Client: An arginine on one of the target's helices meets a cluster of acidic and aromatic side chains from my nanobody. The target is a bacterial holo-[acyl-carrier-protein] synthase.

Target sequence: MIIGIGSDLSDIRRIQASLDRFGDRFRHRVFTEIERTRSDRKADAAASYAKRFAAKEACAKALGTGMRRGVFWRDMGVVNMRSGQPTMALTGGALRRLEEITPPGMTAHIHLSLTDDHPYAQAFVIIEALPAAPSAAE

Starting nanobody, numbered sequentially rather than by an antibody scheme: EVQLVESGGGLVQAGESLRLSCAASGSTSGISSMGWYRQPPGKQREGVAAIYSDGEIRYAESVKGRFAISKANAKNTVYLQMNSLRPEDTAVYYCKVHSLGRTYWGQGTQVTVSS

Modelled complex:
Amino acid sequence: MIIGIGSDLSDIRRIQASLDRFGDRFRHRVFTEIERTRSDRKADAAASYAKRFAAKEACAKALGTGMRRGVFWRDMGVVNMRSGQPTMALTGGALRRLEEITPPGMTAHIHLSLTDDHPYAQAFVIIEALPAAPSAAE
Amino acid sequence: EVQLVESGGGLVQAGESLRLSCAASGSTSGISSMGWYRQPPGKQREGVAAIYSDGEIRYAESVKGRFAISKANAKNTVYLQMNSLRPEDTAVYYCKVHSLGRTYWGQGTQVTVSS
């Protein structure tokens, strides 16, 4: 079942301006180390940062809180699964909020889609709850 | 790709104690929480205790003061110390780990508390 949905549209030019004006302060305040390492290797780093900025906004909307009530920028990080598909790694207050909205006996799955078409970056987040089953370690 | 191995369940009398352990292996560097859930007979799975990578700990109201969660970081192992056990604590106890956007569950261990 879908328990949350969020989308966000970021202006890459605004993100570029923040990177130019605030530099490391902006990068470290908003983005995780994994996100910075990935984005700094890109030819268009601003587009990569803008997609990740949009992802955090979309995720916070899907959690139903926005960037409030213990859901902080750095608690939500874009990472890639082994398949190469992006997802959100949640920590701290964002993770606790995900658990609060997940129905009893269910496990939450976060689906993330990212795109950009200059000057805009877009993220789309769906939070899906599925019946809890033991993960096959074996 | 996290593997979980649980141990420590069993049959005890009311008022006794048990200690559960759950060892996580595999890709463990992204773990953001470790915890315990339980499923009483005929009921839905419910949260018992959790410890988060930021150091916060949470307990279900029904176990506060009786149960204690702890973590051995070097071993990626979480423990649940269960004191003053009651018949209503009878359940299958599941380890839960959250890592890099995914939730992993153990196979479960039975805890039975006889009156």

Consultant: That is the target's Arg96, on a helical face with Leu95, Leu98 and Glu99, beside strands that include Thr87 to Leu90 and Thr107 to Ile110. All structures and outcomes here are computed, with nothing measured in a lab. Each mutant is compared with the reference, the best design so far.

Client: What happens with Ser33→Phe in CDR1 plus Leu100→Ile in CDR3?

Consultant: The pair is predicted to bind far worse. The binder's Ser33 only grazes the target's Leu95 and Glu99, as its Leu100 does Val79, Thr87 and Ala89. The mutant has no reliable pose. A phenyl ring may crowd the helix, but neither mutation can be blamed separately.

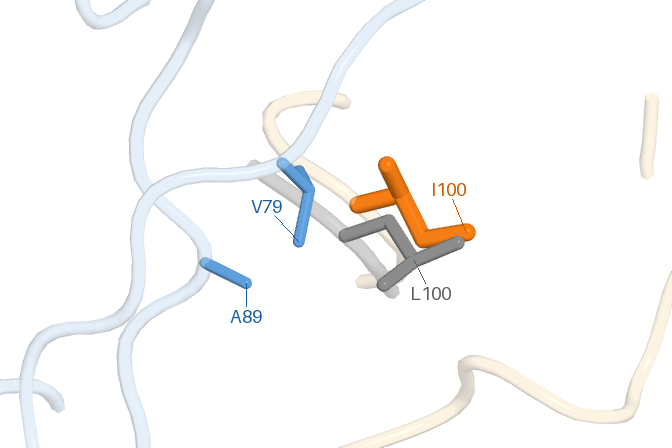
Leu100→Ile near the target's Val79 and Ala89, with the old side chain gray, the new one orange and target residues blue. Each close-up shows one of several predicted models, with close polar atoms joined by dashes; the text counts only contacts that most of the models share.

Client: And Ser32→Gly, in CDR1?

Consultant: It comes out behind in the prediction. Serine hydrogen-bonds to the backbone of the target's Leu90 and rests against Thr91, whereas glycine just brushes Leu90 and Leu95. New contacts elsewhere, including a hydrogen bond from the binder's Ser33 to the target's Glu99, apparently fall short of compensating here.

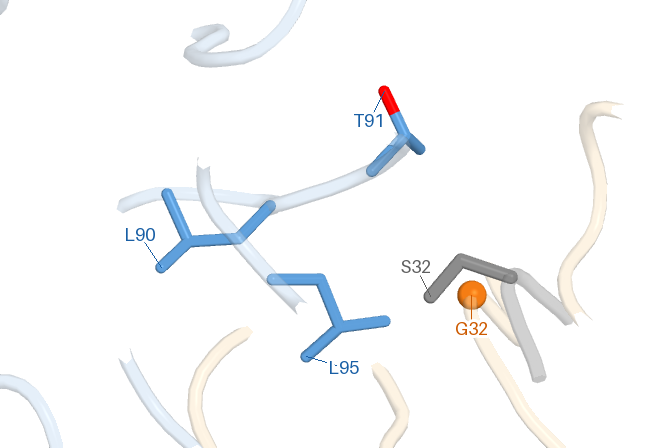
Ser32→Gly with the target's Leu90, Thr91 and Leu95.

Client: What about Leu100→Ile alone?

Consultant: That is expected to reduce affinity. Isoleucine skims the same target residues as leucine, plus Met88, without settling against any. The binder's Arg102 also gains contact with the target's His109, so the contacts don't explain the decline.

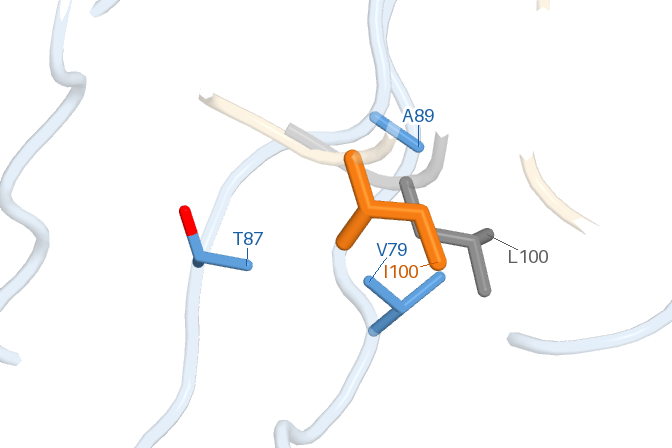
Leu100→Ile with the target's Val79, Thr87 and Ala89.

Client: How does Glu56→Asn fare in CDR2?

Consultant: It is predicted to destabilize the complex severely. The glutamate lies against the target's Arg96 and forms a salt bridge with it. Asparagine is shorter and neutral but still polar. With no dependable pose for the mutant, it is unclear which property matters.

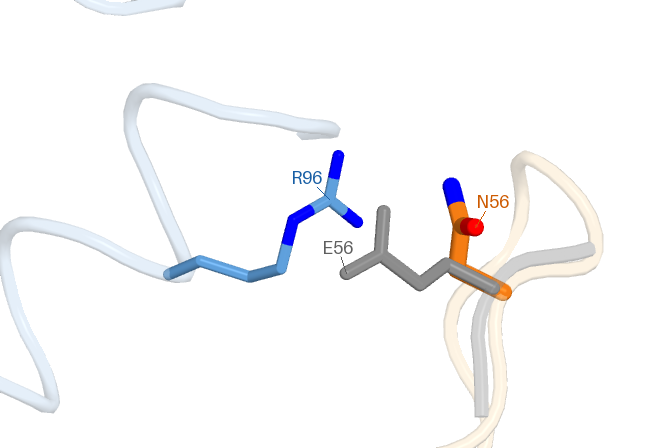
Glu56→Asn beside the target's Arg96.

Client: Staying in CDR2, Tyr52→Asn with Ser53→Val?

Consultant: This mutant falls far behind in the prediction and has no convincing placement. The binder's Tyr52 covers the target's Leu95, Arg96 and Glu99 and hydrogen-bonds to that glutamate, while Ser53 makes no consistent contact. Losing the broad ring is a plausible cause, though valine could contribute by altering the loop.

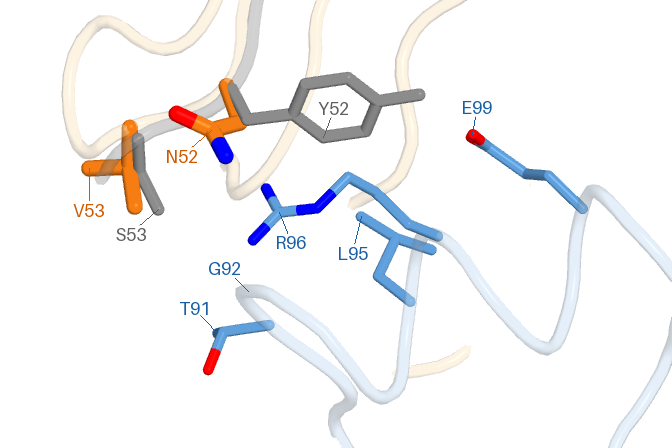
Tyr52→Asn and Ser53→Val laid onto the reference pose, with the target's Thr91, Gly92, Leu95, Arg96 and Glu99.

Client: And Glu56→Val?

Consultant: It is predicted to bind better, and becomes the reference. Valine gives up the salt bridge but stays against the target's Arg96, so this position need not be acidic. An arginine has a hydrocarbon stretch beneath its charged tip, which may suit valine better than polar asparagine. The binder's Asp54 still supplies a countercharge.

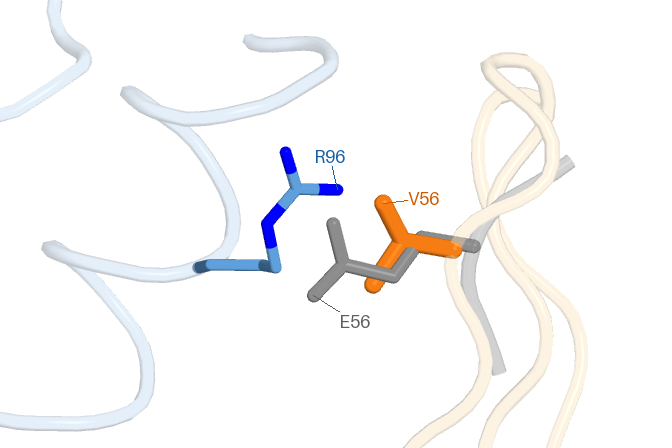
Glu56→Val beside the target's Arg96.

Client: With Val56 in place, what does Ser32→Gly do?

Consultant: It is expected to hurt. The serine's hydrogen bond to the target's Leu90 and its contact with Thr91 again give way to glancing touches. The binder's Ser33 reaches the target's Glu99 and the framework gains contact with its Gly105, seemingly without covering the loss.

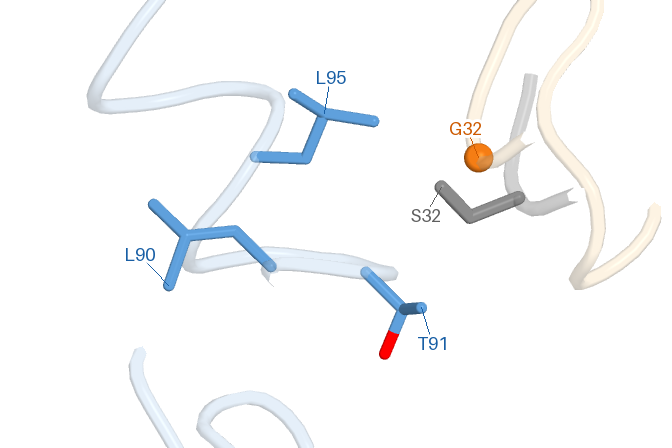
Ser32→Gly in the Val56 design, with the target's Leu90, Thr91 and Leu95.

Client: What about Ser32→Phe?

Consultant: The prediction puts it far behind, with no trustworthy pose. Serine sits close enough to bond with the target's backbone at Leu90. Phenylalanine lacks the hydroxyl and probably needs more room than that spot offers.

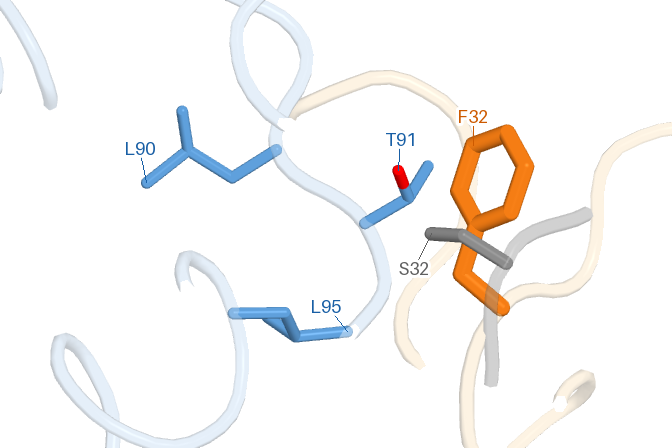
Ser32→Phe with the target's Leu90, Thr91 and Leu95.

Client: Back in CDR2, Tyr52→Lys?

Consultant: A large drop in affinity is expected, and no clear binding arrangement emerges. Lysine could in principle pair with the target's Glu99, but it removes the ring spanning the helix and brings positive charge near Arg96. This single mutation points to the tyrosine itself as important.

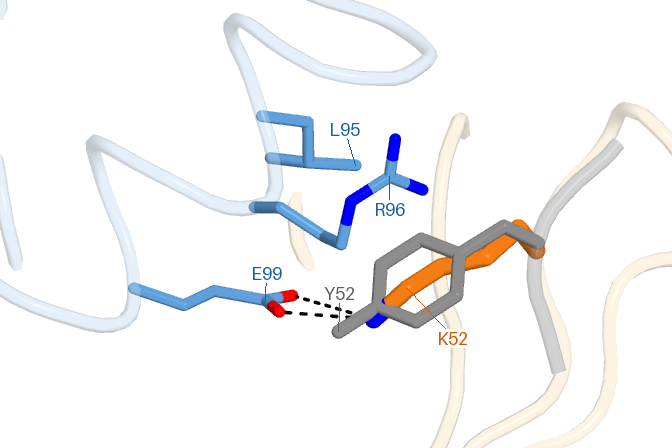
Tyr52→Lys with the target's Leu95, Arg96 and Glu99.

Client: And Ser32→Pro together with Arg58→Glu in CDR2?

Consultant: Together they are predicted to destabilize the complex greatly, leaving its pose uncertain. The binder's Arg58 lies against the target's Arg96 despite their like charges, and forms a salt bridge with the target's Glu100. Glutamate could relieve one repulsion while creating another. Proline, meanwhile, removes the hydroxyl that bonds to the target's Leu90 and constrains CDR1. Their effects can't be separated.

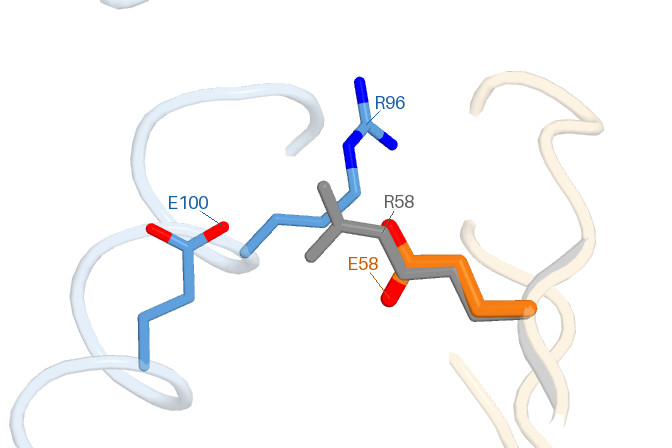
Arg58→Glu laid onto the reference pose, with the target's Arg96 and Glu100.

Client: How about Ser32→Leu?

Consultant: Much weaker binding is predicted, again without a settled pose. Like phenylalanine, leucine replaces a small hydrogen-bonding group with nonpolar bulk. Both do more damage than glycine, which suggests that crowding near the target's Leu90 and Thr91 costs more than the missing bond.

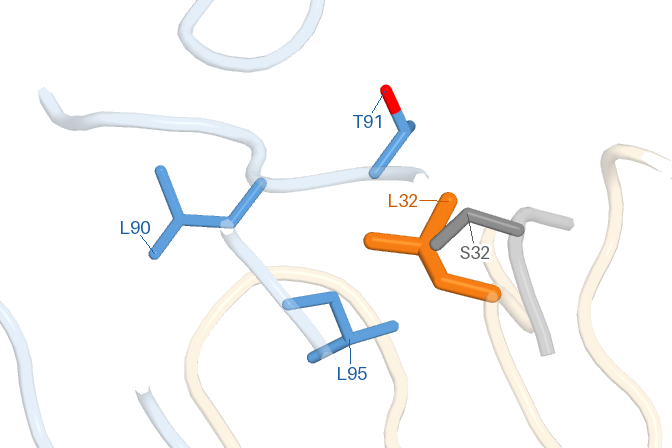
Ser32→Leu with the target's Leu90, Thr91 and Leu95.

Client: What does His98→Phe do in CDR3?

Consultant: It is expected to enhance affinity, so it joins Val56 in the reference. Histidine rests on the target's Leu95 alone, while phenylalanine nestles against Leu90, Leu95 and Leu98. A nonpolar ring probably suits this leucine patch better than a polar one. The binder's Thr103 also gains hydrogen bonds to the backbone of the target's Ala108.

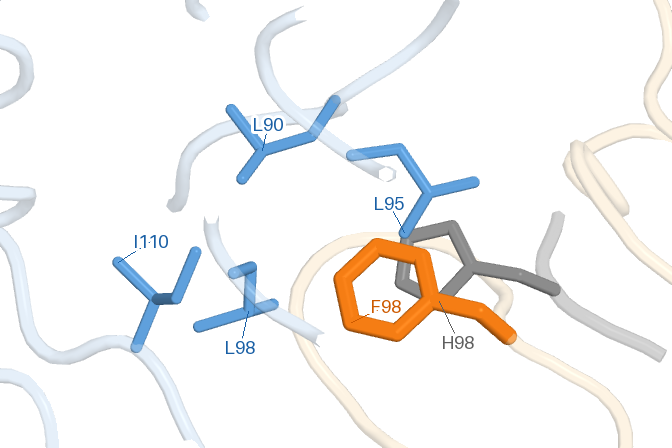
His98→Phe with the target's Leu90, Leu95, Leu98 and Ile110.

Client: And Ser32→Gly on this reference?

Consultant: Predicted binding is essentially unchanged, and serine stays. Glycine still loses the hydrogen bond to the target's Leu90, and the binder's Ser33 again picks up the target's Glu99. Perhaps the binder's Phe98, now against Leu90, makes the serine's bond less necessary.

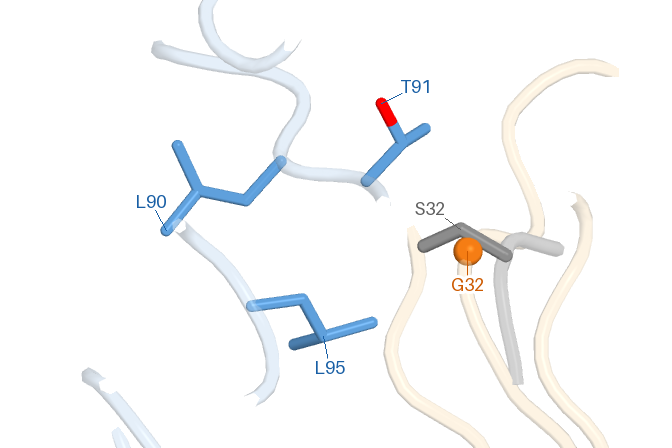
Ser32→Gly in the Phe98 design, with the target's Leu90, Thr91 and Leu95.

Client: What about Asp54→Thr in CDR2?

Consultant: That is expected to hurt badly, and the mutant has no credible pose. Aspartate forms a salt bridge with the target's Arg96, which neutral threonine cannot replace. With the binder's Glu56 gone and its Arg58 nearby, this countercharge may be especially hard to spare.

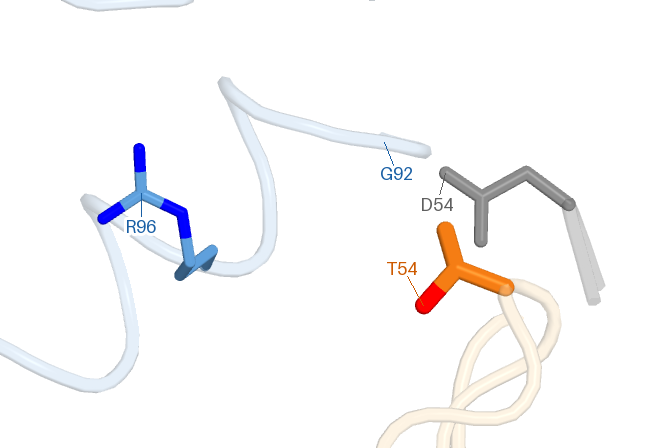
Asp54→Thr with the target's Gly92 and Arg96.

Client: And Leu100→Ile with Gly101→Ser, both in CDR3?

Consultant: The pair comes out ahead in the prediction, and both enter the reference. Where leucine only grazes the strand, isoleucine now sits against the target's Ala89 and makes a backbone hydrogen bond with Leu90. The binder's Gly101 has backbone bonds to the target's Met88 and Ile110. Serine keeps the Ile110 bond and loses the Met88 one, but touches and hydrogen-bonds to Thr87, a natural partner for a small hydroxyl side chain. Isoleucine alone is unfavorable in the starting design, and serine is never tested alone, so the credit belongs to the pair in this setting.

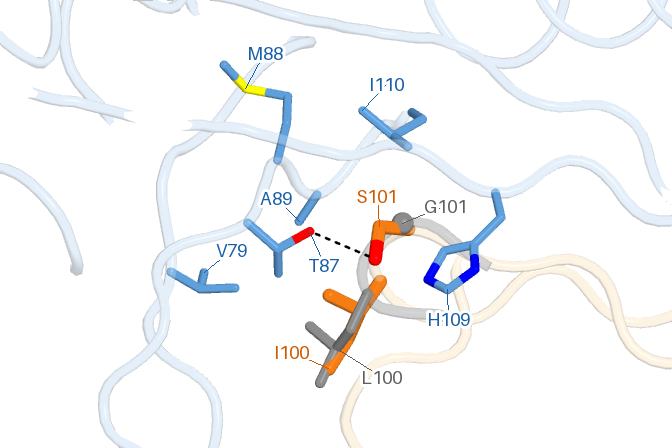
Leu100→Ile and Gly101→Ser with the target's Val79, Thr87, Met88, Ala89, His109 and Ile110.

Client: How does Tyr52→Gln fare?

Consultant: It is predicted to bind far worse. Glutamine lies against the target's Arg96 and hydrogen-bonds to it and to the Gly92 backbone, but loses tyrosine's contacts with Leu95 and Glu99. The binder's Val56 also leaves Arg96. These new bonds and some gains elsewhere seem a poor substitute for the ring's coverage of the helix.

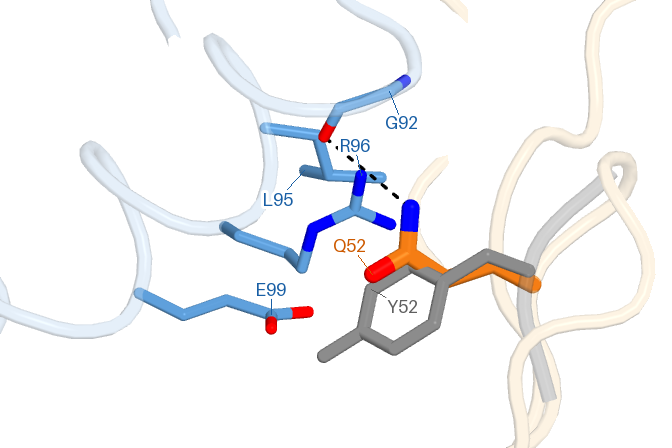
Tyr52→Gln with the target's Gly92, Leu95, Arg96 and Glu99.

Client: Which design is best overall?

Consultant: The one carrying Glu56→Val, His98→Phe, Leu100→Ile and Gly101→Ser. It is predicted to bind far better than the start, with a confidently modelled interface.

Final sequence: EVQLVESGGGLVQAGESLRLSCAASGSTSGISSMGWYRQPPGKQREGVAAIYSDGVIRYAESVKGRFAISKANAKNTVYLQMNSLRPEDTAVYYCKVFSISRTYWGQGTQVTVSS

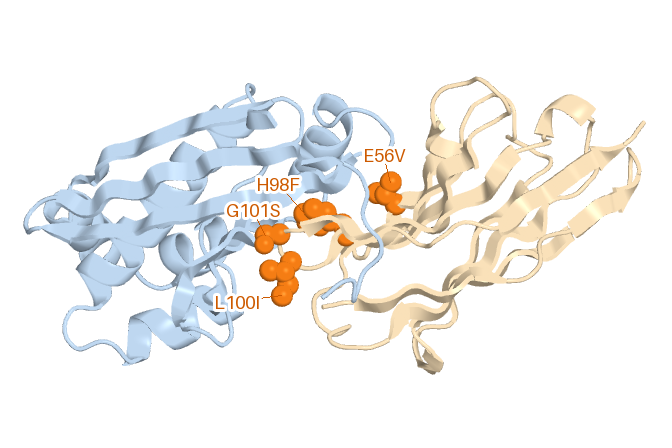
The whole final complex, with the target pale blue, the binder pale orange and side chains that differ from the start as orange spheres.

Client: So what does this target want from a binder?

Consultant: On the helix, the predictions favor the binder's Tyr52 across the target's Leu95, Arg96 and Glu99, with acidic Asp54 and nonpolar Val56 meeting Arg96. The binder's Lys96 keeps a salt bridge to the target's Glu99, though no mutant tests it. The target's leucine patch suits a nonpolar ring, the binder's Phe98.

Along the strands, they favor the binder's Ile100 and Ser101 together, with CDR3 hydrogen-bonding to the target's Thr87 and the backbone of Leu90, Ala108 and Ile110. Binder position 32 should stay small, preferably serine. The mutations to avoid are those that add bulk there, remove the ring at 52 or the charge at 54, or put asparagine at 56.